# Side-chain swaps in a nanobody against a HigA-family antidote protein

The starting design was a 121-residue nanobody (VHH) with no well-defined way of sitting on its target, a HigA-family addiction module antidote protein from Hyphomicrobiales. Every structure and outcome here came from computation, and no affinity was measured.

Target sequence: MTLSILPPVHPGEILREEYLVPLNMSAGALAKELNVPRTRIERLAKEYTSLTPDTALRLAKFFRTTPEFWMNMQASYDLKTEAAAIKDELAEIHELEAA

Starting nanobody: QVQLQESGGGLVQAGGSLRLSCAASGRRIFLFSMGWYRQAPGKERELVATIDFLGSIEYADSVRGRFTIARDNAKNTVYLQMNSLNPEDTAVYYCNAQALPGLPGGRYEYWGQGTQVTVSS

The predicted pose of the binder on its target:
Amino acid sequence: MTLSILPPVHPGEILREEYLVPLNMSAGALAKELNVPRTRIERLAKEYTSLTPDTALRLAKFFRTTPEFWMNMQASYDLKTEAAAIKDELAEIHELEAA
Amino acid sequence: QVQLQESGGGLVQAGGSLRLSCAASGRRIFLFSMGWYRQAPGKERELVATIDFLGSIEYADSVRGRFTIARDNAKNTVYLQMNSLNPEDTAVYYCNAQALPGLPGGRYEYWGQGTQVTVSS
């Protein structure tokens, strides 16, 4: 499996830099719109926590995206981060032989 | 505002190769889904390949295995390596950038002006 050369993108970075900042919307204001605690959105936007399916569904409804847009972003971040962390361990695993 | 400039087109003999480049300016493309489309005379513009900002790739069946899309976010550029070309690949090739969904006031889509690829037998 060839890793993408693109750097990991945390969903919180996208939420903060591409949605909240351009809309001049605080994390607290978004949390109110999503009916979730303020700290959930604050931590996500600071990249301290992972995006959960619950939050992905609420973001998708509010911003008119698919939930998969957000969840795929989180999955990609997790895979790239973990691949870097366990690179040497993966190198010791031998591919299944054909036939 | 995003400006897209294609280059690398030209005349090539069947079986040959070309590498198209699409240089973006105005914004960093790392948040865009990038793609190549082509339009032959008298035909509709068709998808050739896409690569999203997470690196997920899709190819048209007619080019799978022969063409490779790649993006270099550091150079703000996307590429299309075209191998084993045949005359049916003759077309104008267009670079496409699609912005993230739901962004306020932004255009969803940007196109380059195209670069001609002609494959002779």

Residues are numbered sequentially along each chain, without an antibody numbering scheme. A script chose the swaps, and each trial was built on and compared with the best design so far, the current lead.

## Trial 1: P101->A

The P101->A variant was predicted to bind about as tightly as the starting design. Alanine removed a ring that restrains the CDR3 backbone, but neither version docked convincingly, so there were no contacts to compare. The start remained the current lead.

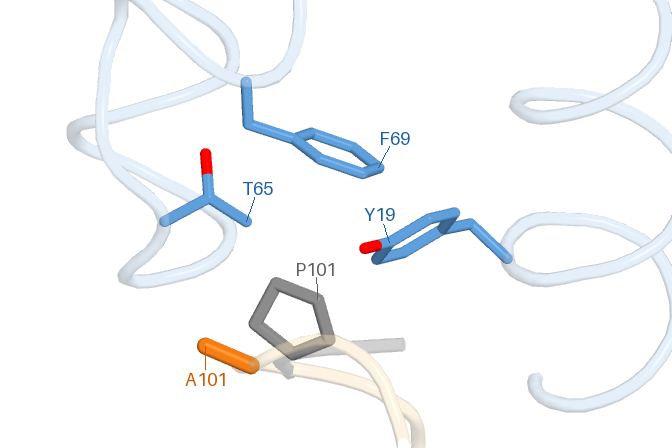
P101->A near target Y19, T65 and F69, with the old side chain in gray, the new one in orange and target residues in blue. Throughout, dashed lines are the polar contacts of just the one model drawn; only those that persist from model to model count as bonds in the text.

## Trial 2: F53->G

On the prediction, F53->G made binding weaker. The swap stripped an aromatic side chain from CDR2 and may have cost useful hydrophobic surface, though without a reliable pose that was a guess. Phenylalanine stayed.

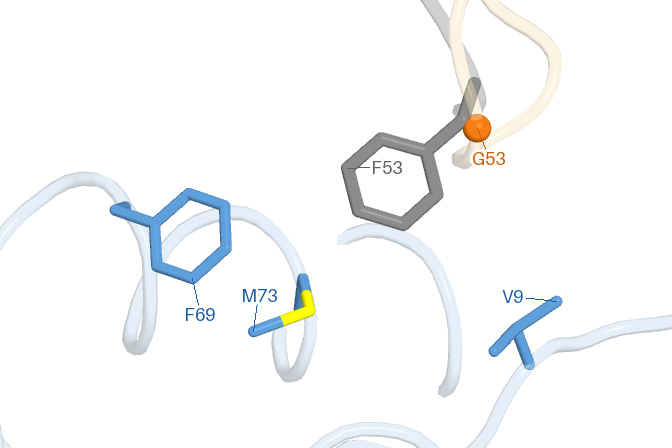
F53->G with target V9, F69 and M73.

## Trial 3: L54->F

With L54->F, the modelled association was about as strong as in the current lead. Enlarging this CDR2 side chain left the nanobody's placement just as uncertain, and the swap was not kept.

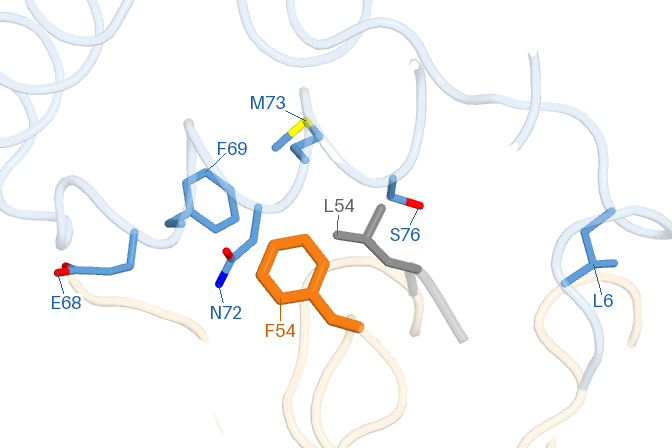
L54->F with target L6, E68, F69, N72, M73 and S76.

## Trial 4: L31->Y

The L31->Y variant was predicted to bind far better, and a definite pose appeared. The new CDR1 tyrosine hydrogen-bonded to target E13 and lay against E13, I14 and E18. A ring tipped with a hydroxyl plausibly suited this partly greasy, partly acidic stretch of helix better than leucine had. This became the current lead.

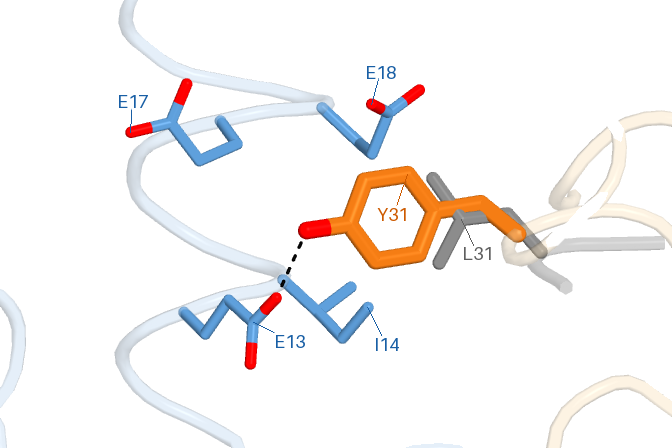
L31->Y with target E13, I14, E17 and E18.

## Trial 5: L54->F with Y31 in place

For L54->F on the new background, the computed verdict was a badly impaired binder. Leucine had rested against target V9, M73 and S76, with its backbone hydrogen-bonded to S4 and K80. With phenylalanine the pose dissolved, perhaps because the rigid ring did not fit. The same swap had probably looked harmless earlier because there was no settled interface to lose. It was discarded.

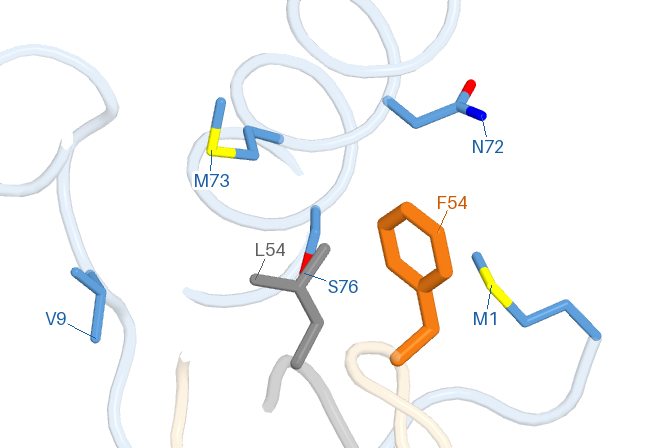
L54->F with target M1, V9, N72, M73 and S76.

## Trial 6: L54->Y

Predicted binding after L54->Y was far worse than that of the current lead. Again the leucine's packing and backbone hydrogen bonds gave way to an uncertain pose. A hydroxyl did not rescue the ring, which suggested a problem of size or shape, and leucine was retained.

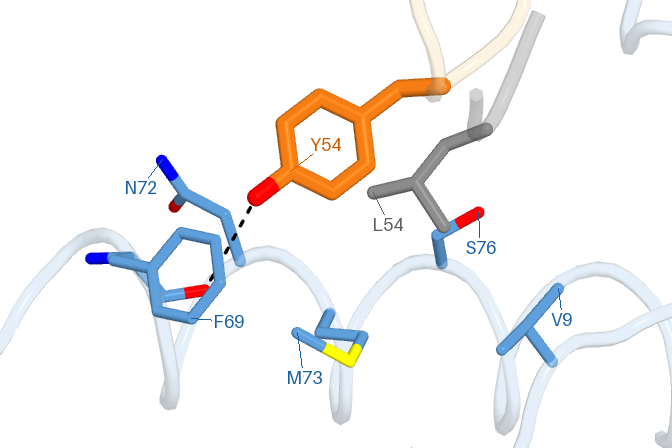
L54->Y with target V9, F69, N72, M73 and S76.

## Trial 7: L103->R

The L103->R complex was predicted to be tighter than the current lead's. In CDR3, leucine had leaned on target Y19, whereas arginine lay along E18 and P22 and formed a salt bridge with E18. Binder P104 took up packing on Y19, binder Y31 and L100 reached target E17 and I14 respectively, and binder P101 left target T65. Adding charge pairing while a neighbour covered Y19 likely explained the gain. The swap was carried forward.

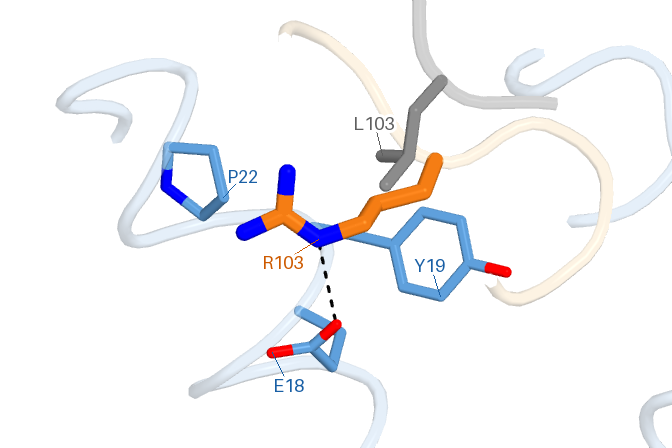
L103->R with target E18, Y19 and P22.

## Trial 8: P104->N

By the calculation, P104->N weakened binding greatly. Proline had nestled against target Y19 and L23, while asparagine made no lasting contact. Binder R103 shifted its packing from target E18 to Y19, and binder L54 lost its backbone hydrogen bond to target S4. Proline probably supplied both a nonpolar surface and a fixed turn in CDR3, and it stayed.

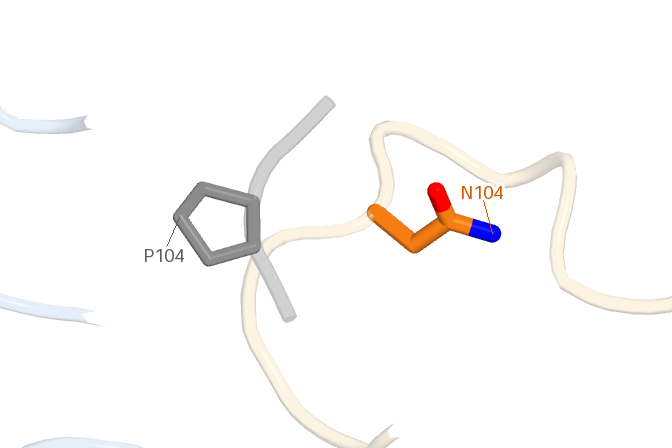
P104->N, with the old binder laid onto the new pose and no target residue close enough to draw.

## Trial 9: G55->N, L100->F and P101->L

With G55->N, L100->F and P101->L together, the modelled association was far weaker than in the current lead. In CDR2, G55 had only grazed target S4 and L6. In CDR3, L100 had sat among target I14, E18, Y19 and F69, while P101 touched F69 and hydrogen-bonded to Y19 through its backbone. The variant had no dependable pose. All three swaps added bulk, but none could be blamed individually, and the set was dropped.

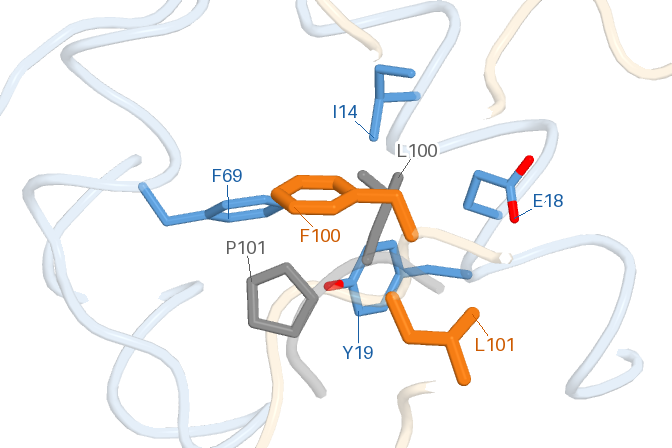
P101->L and L100->F with target I14, E18, Y19 and F69.

## Trial 10: Y31->A

The Y31->A variant, it turned out, was predicted to bind about the same. Alanine gave up the hydrogen bond to target E13 and the packing on E13, I14 and E17, touching only E18. Binder F30 moved onto target E13 and I14, apparently compensating, although binder L54 lost its backbone bond to target S4. Tyrosine was thus dispensable on this background, and its earlier benefit may have come partly from removing leucine. The current lead kept Y31.

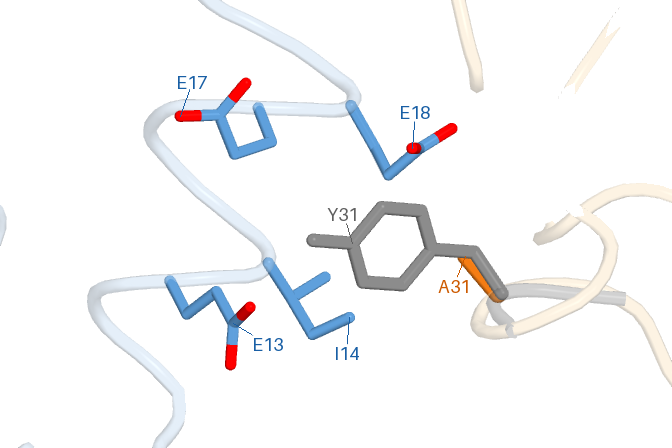
Y31->A with target E13, I14, E17 and E18.

## Trial 11: F30->R

F30->R was computed to give an improved binder. The CDR1 phenylalanine had merely brushed target V9 and E13, whereas arginine formed a salt bridge with E13. Trading an underused ring for a charge complementary to the acidic helix was the likely benefit. This became the current lead.

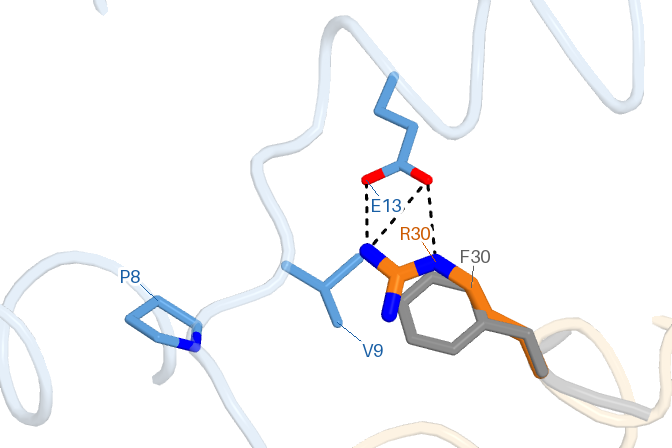
F30->R with target P8, V9 and E13.

## Trial 12: P104->D

Expected binding after P104->D fell far below that of the current lead. Like asparagine, aspartate failed to replace proline's contacts with target Y19 and L23. Binder L100 came off target I14, and binder R103 traded its packing on target E18 for a hydrogen bond to that residue's backbone. Binder P101 also reached target T65. Since neutral and charged replacements both suffered, losing proline probably mattered more than adding charge. The swap was rejected.

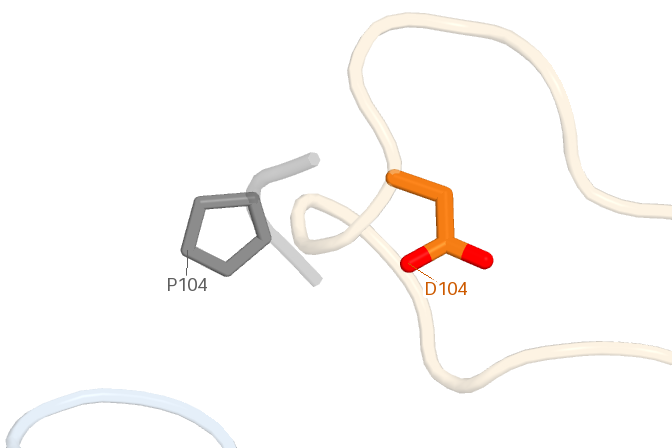
P104->D, with the old binder laid onto the new pose and no target residue within drawing range.

## Trial 13: R107->N

The R107->N complex was predicted to be about as tight as the current lead's. Neither side chain engaged the target steadily at this CDR3 position, so the positive charge seemed to contribute little without a partner. The current lead was unchanged.

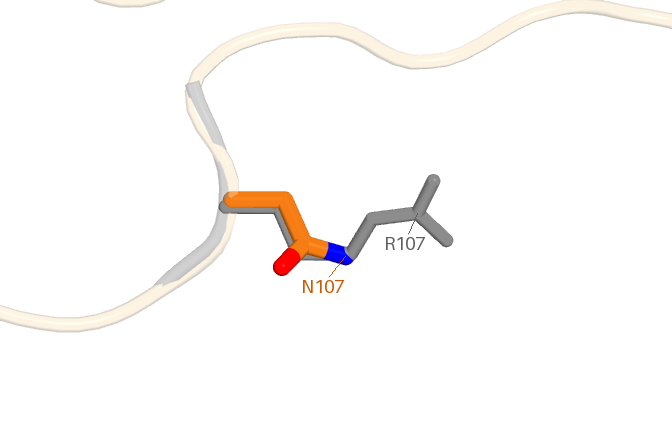
R107->N, with no target residue near enough to show.

## Trial 14: P101->T

On the prediction, P101->T made binding much weaker. Threonine still hydrogen-bonded to target Y19 and packed against Y19 and T65, but it lost proline's contact with F69. Binder L100 slipped off target E18 and Y19, and binder R103 stopped packing on E18, though binder L54 gained contact with target S76. Proline seemed to position its neighbours in the docked loop, a role the undocked alanine variant could not have revealed. P101 stayed.

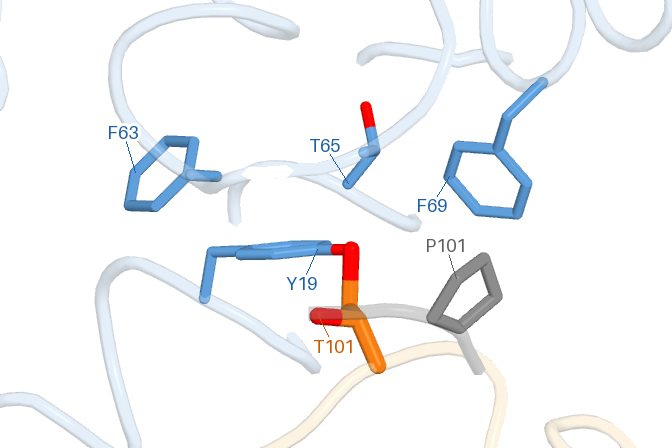
P101->T with target Y19, F63, T65 and F69.

## Trial 15: I29->F, Q98->R and Y108->S

With I29->F in CDR1 and Q98->R and Y108->S in CDR3, the modelled association was stronger than in the current lead. None of these positions held a steady target contact before or after. Elsewhere, binder R28 replaced R27 in a salt bridge with target E18, and binder P104 gained packing on target P22. The loops may have settled differently, but the contacts did not show which swap was responsible. All three were carried forward.

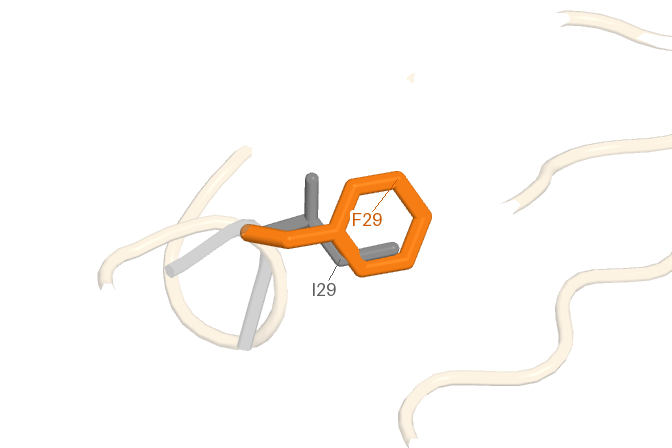
I29->F, with no target residue close enough to draw.

## Trial 16: G102->L

The G102->L variant was predicted to bind far worse. This CDR3 glycine had only skimmed target Y19, F63 and T65. Leucine did pack against F63, but binder L100 lost target Y19, and binder R103 lost its packing on target E18 and P22. The added bulk, or the loss of glycine's backbone freedom, probably displaced the loop. Glycine was retained.

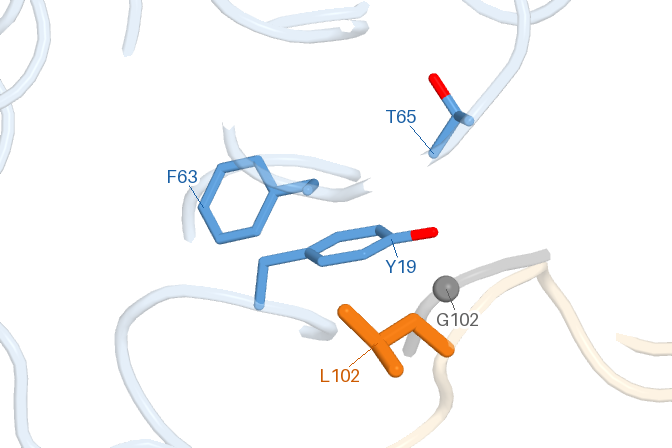
G102->L with target Y19, F63 and T65.

## Trial 17: A99->T

For A99->T, the computed verdict was a roughly equivalent binder. Although next to L100 in CDR3, neither alanine nor threonine made sustained contact with the target. The slightly larger side chain seemed to be tolerated, but it was not adopted.

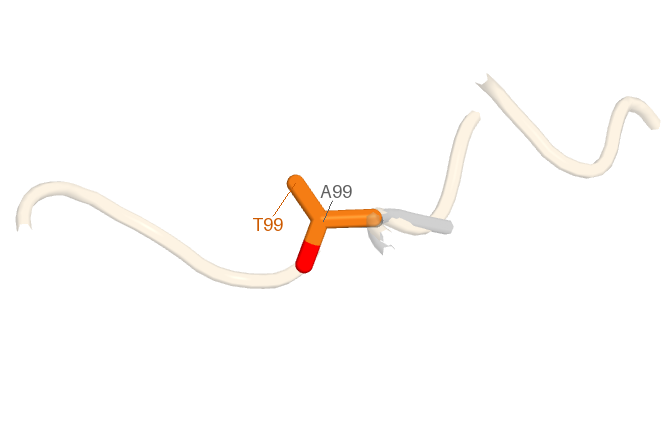
A99->T, with no target residue near enough to show.

## Trial 18: L100->G

Predicted binding after L100->G was far poorer than that of the current lead. Leucine had packed against target I14, E18, Y19 and F69, while glycine scarcely reached Y19. Binder R103 and P104 both left target P22. New contacts, from binder R28 to the backbone of target E17 and from binder P101 to target T65, did not compensate. Leucine appeared to be a hydrophobic anchor, and it stayed.

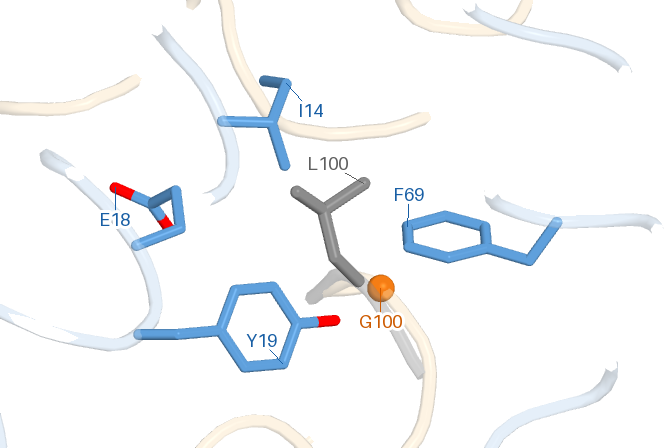
L100->G with target I14, E18, Y19 and F69.

## Trial 19: L54->W, P101->V and R103->K

The complex carrying L54->W, P101->V and R103->K was predicted to be much looser than the current lead's. No credible pose remained to replace L54's hold on target S4, V9, M73 and K80, P101's on Y19 and F69, or R103's on E18 and P22. The result agreed with earlier losses at binder positions 54 and 101, but the swaps could not be separated, so lysine's own effect was unknown. The set was discarded.

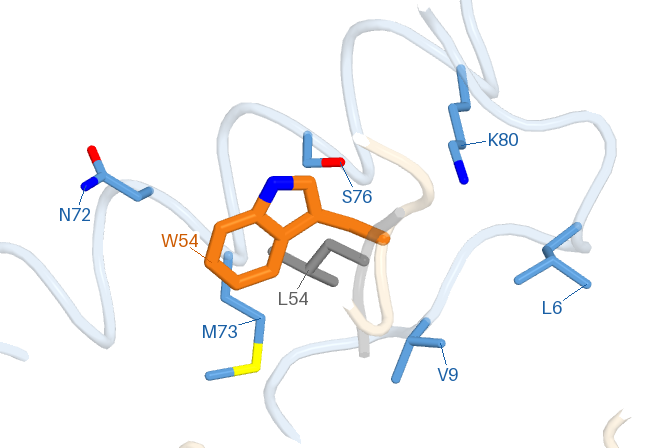
L54->W with target L6, V9, N72, M73, S76 and K80.

## The resulting design

The best design came from trial 15 and carried I29->F, F30->R, L31->Y, Q98->R, L103->R and Y108->S. It had a well-defined modelled interface and was predicted to bind far better than the start.

Final nanobody: QVQLQESGGGLVQAGGSLRLSCAASGRRFRYFSMGWYRQAPGKERELVATIDFLGSIEYADSVRGRFTIARDNAKNTVYLQMNSLNPEDTAVYYCNARALPGRPGGRSEYWGQGTQVTVSS

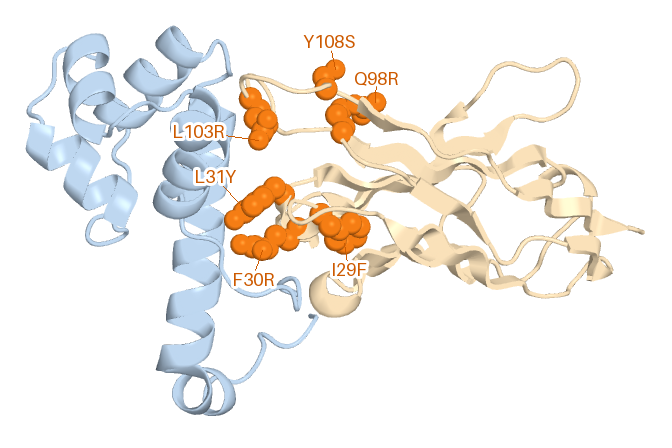
The whole final complex, with the target in pale blue, the binder in pale orange and side chains that differ from the start as orange spheres.

## What this target wants from a binder

The predictions favored a hydrophobic core flanked by positive charge. Binder L100 packed among target I14, E18, Y19 and F69, F53 covered I14, F69 and M73, and L54 met V9 and M73 while its backbone bonded to S4 and K80. Framework R71 rested on target L6. Leucine was preferred to aromatic rings at binder position 54 and to glycine at 100.

Along the acidic helix, the predictions favored arginines within reach of a glutamate: binder R30 for target E13, and R103 for E18, which R28 also paired with. Tyrosine at binder position 31 outperformed leucine, although alanine served about as well once the interface was established.

At the CDR3 tip, the models preferred proline at 101, glycine at 102 and proline at 104, with the prolines covering target F69, Y19, P22 and L23. The swaps to avoid, on these predictions, were polar replacements for either proline, bulk at 102, and any new contact that came at the cost of pulling binder L100 and R103 off the target.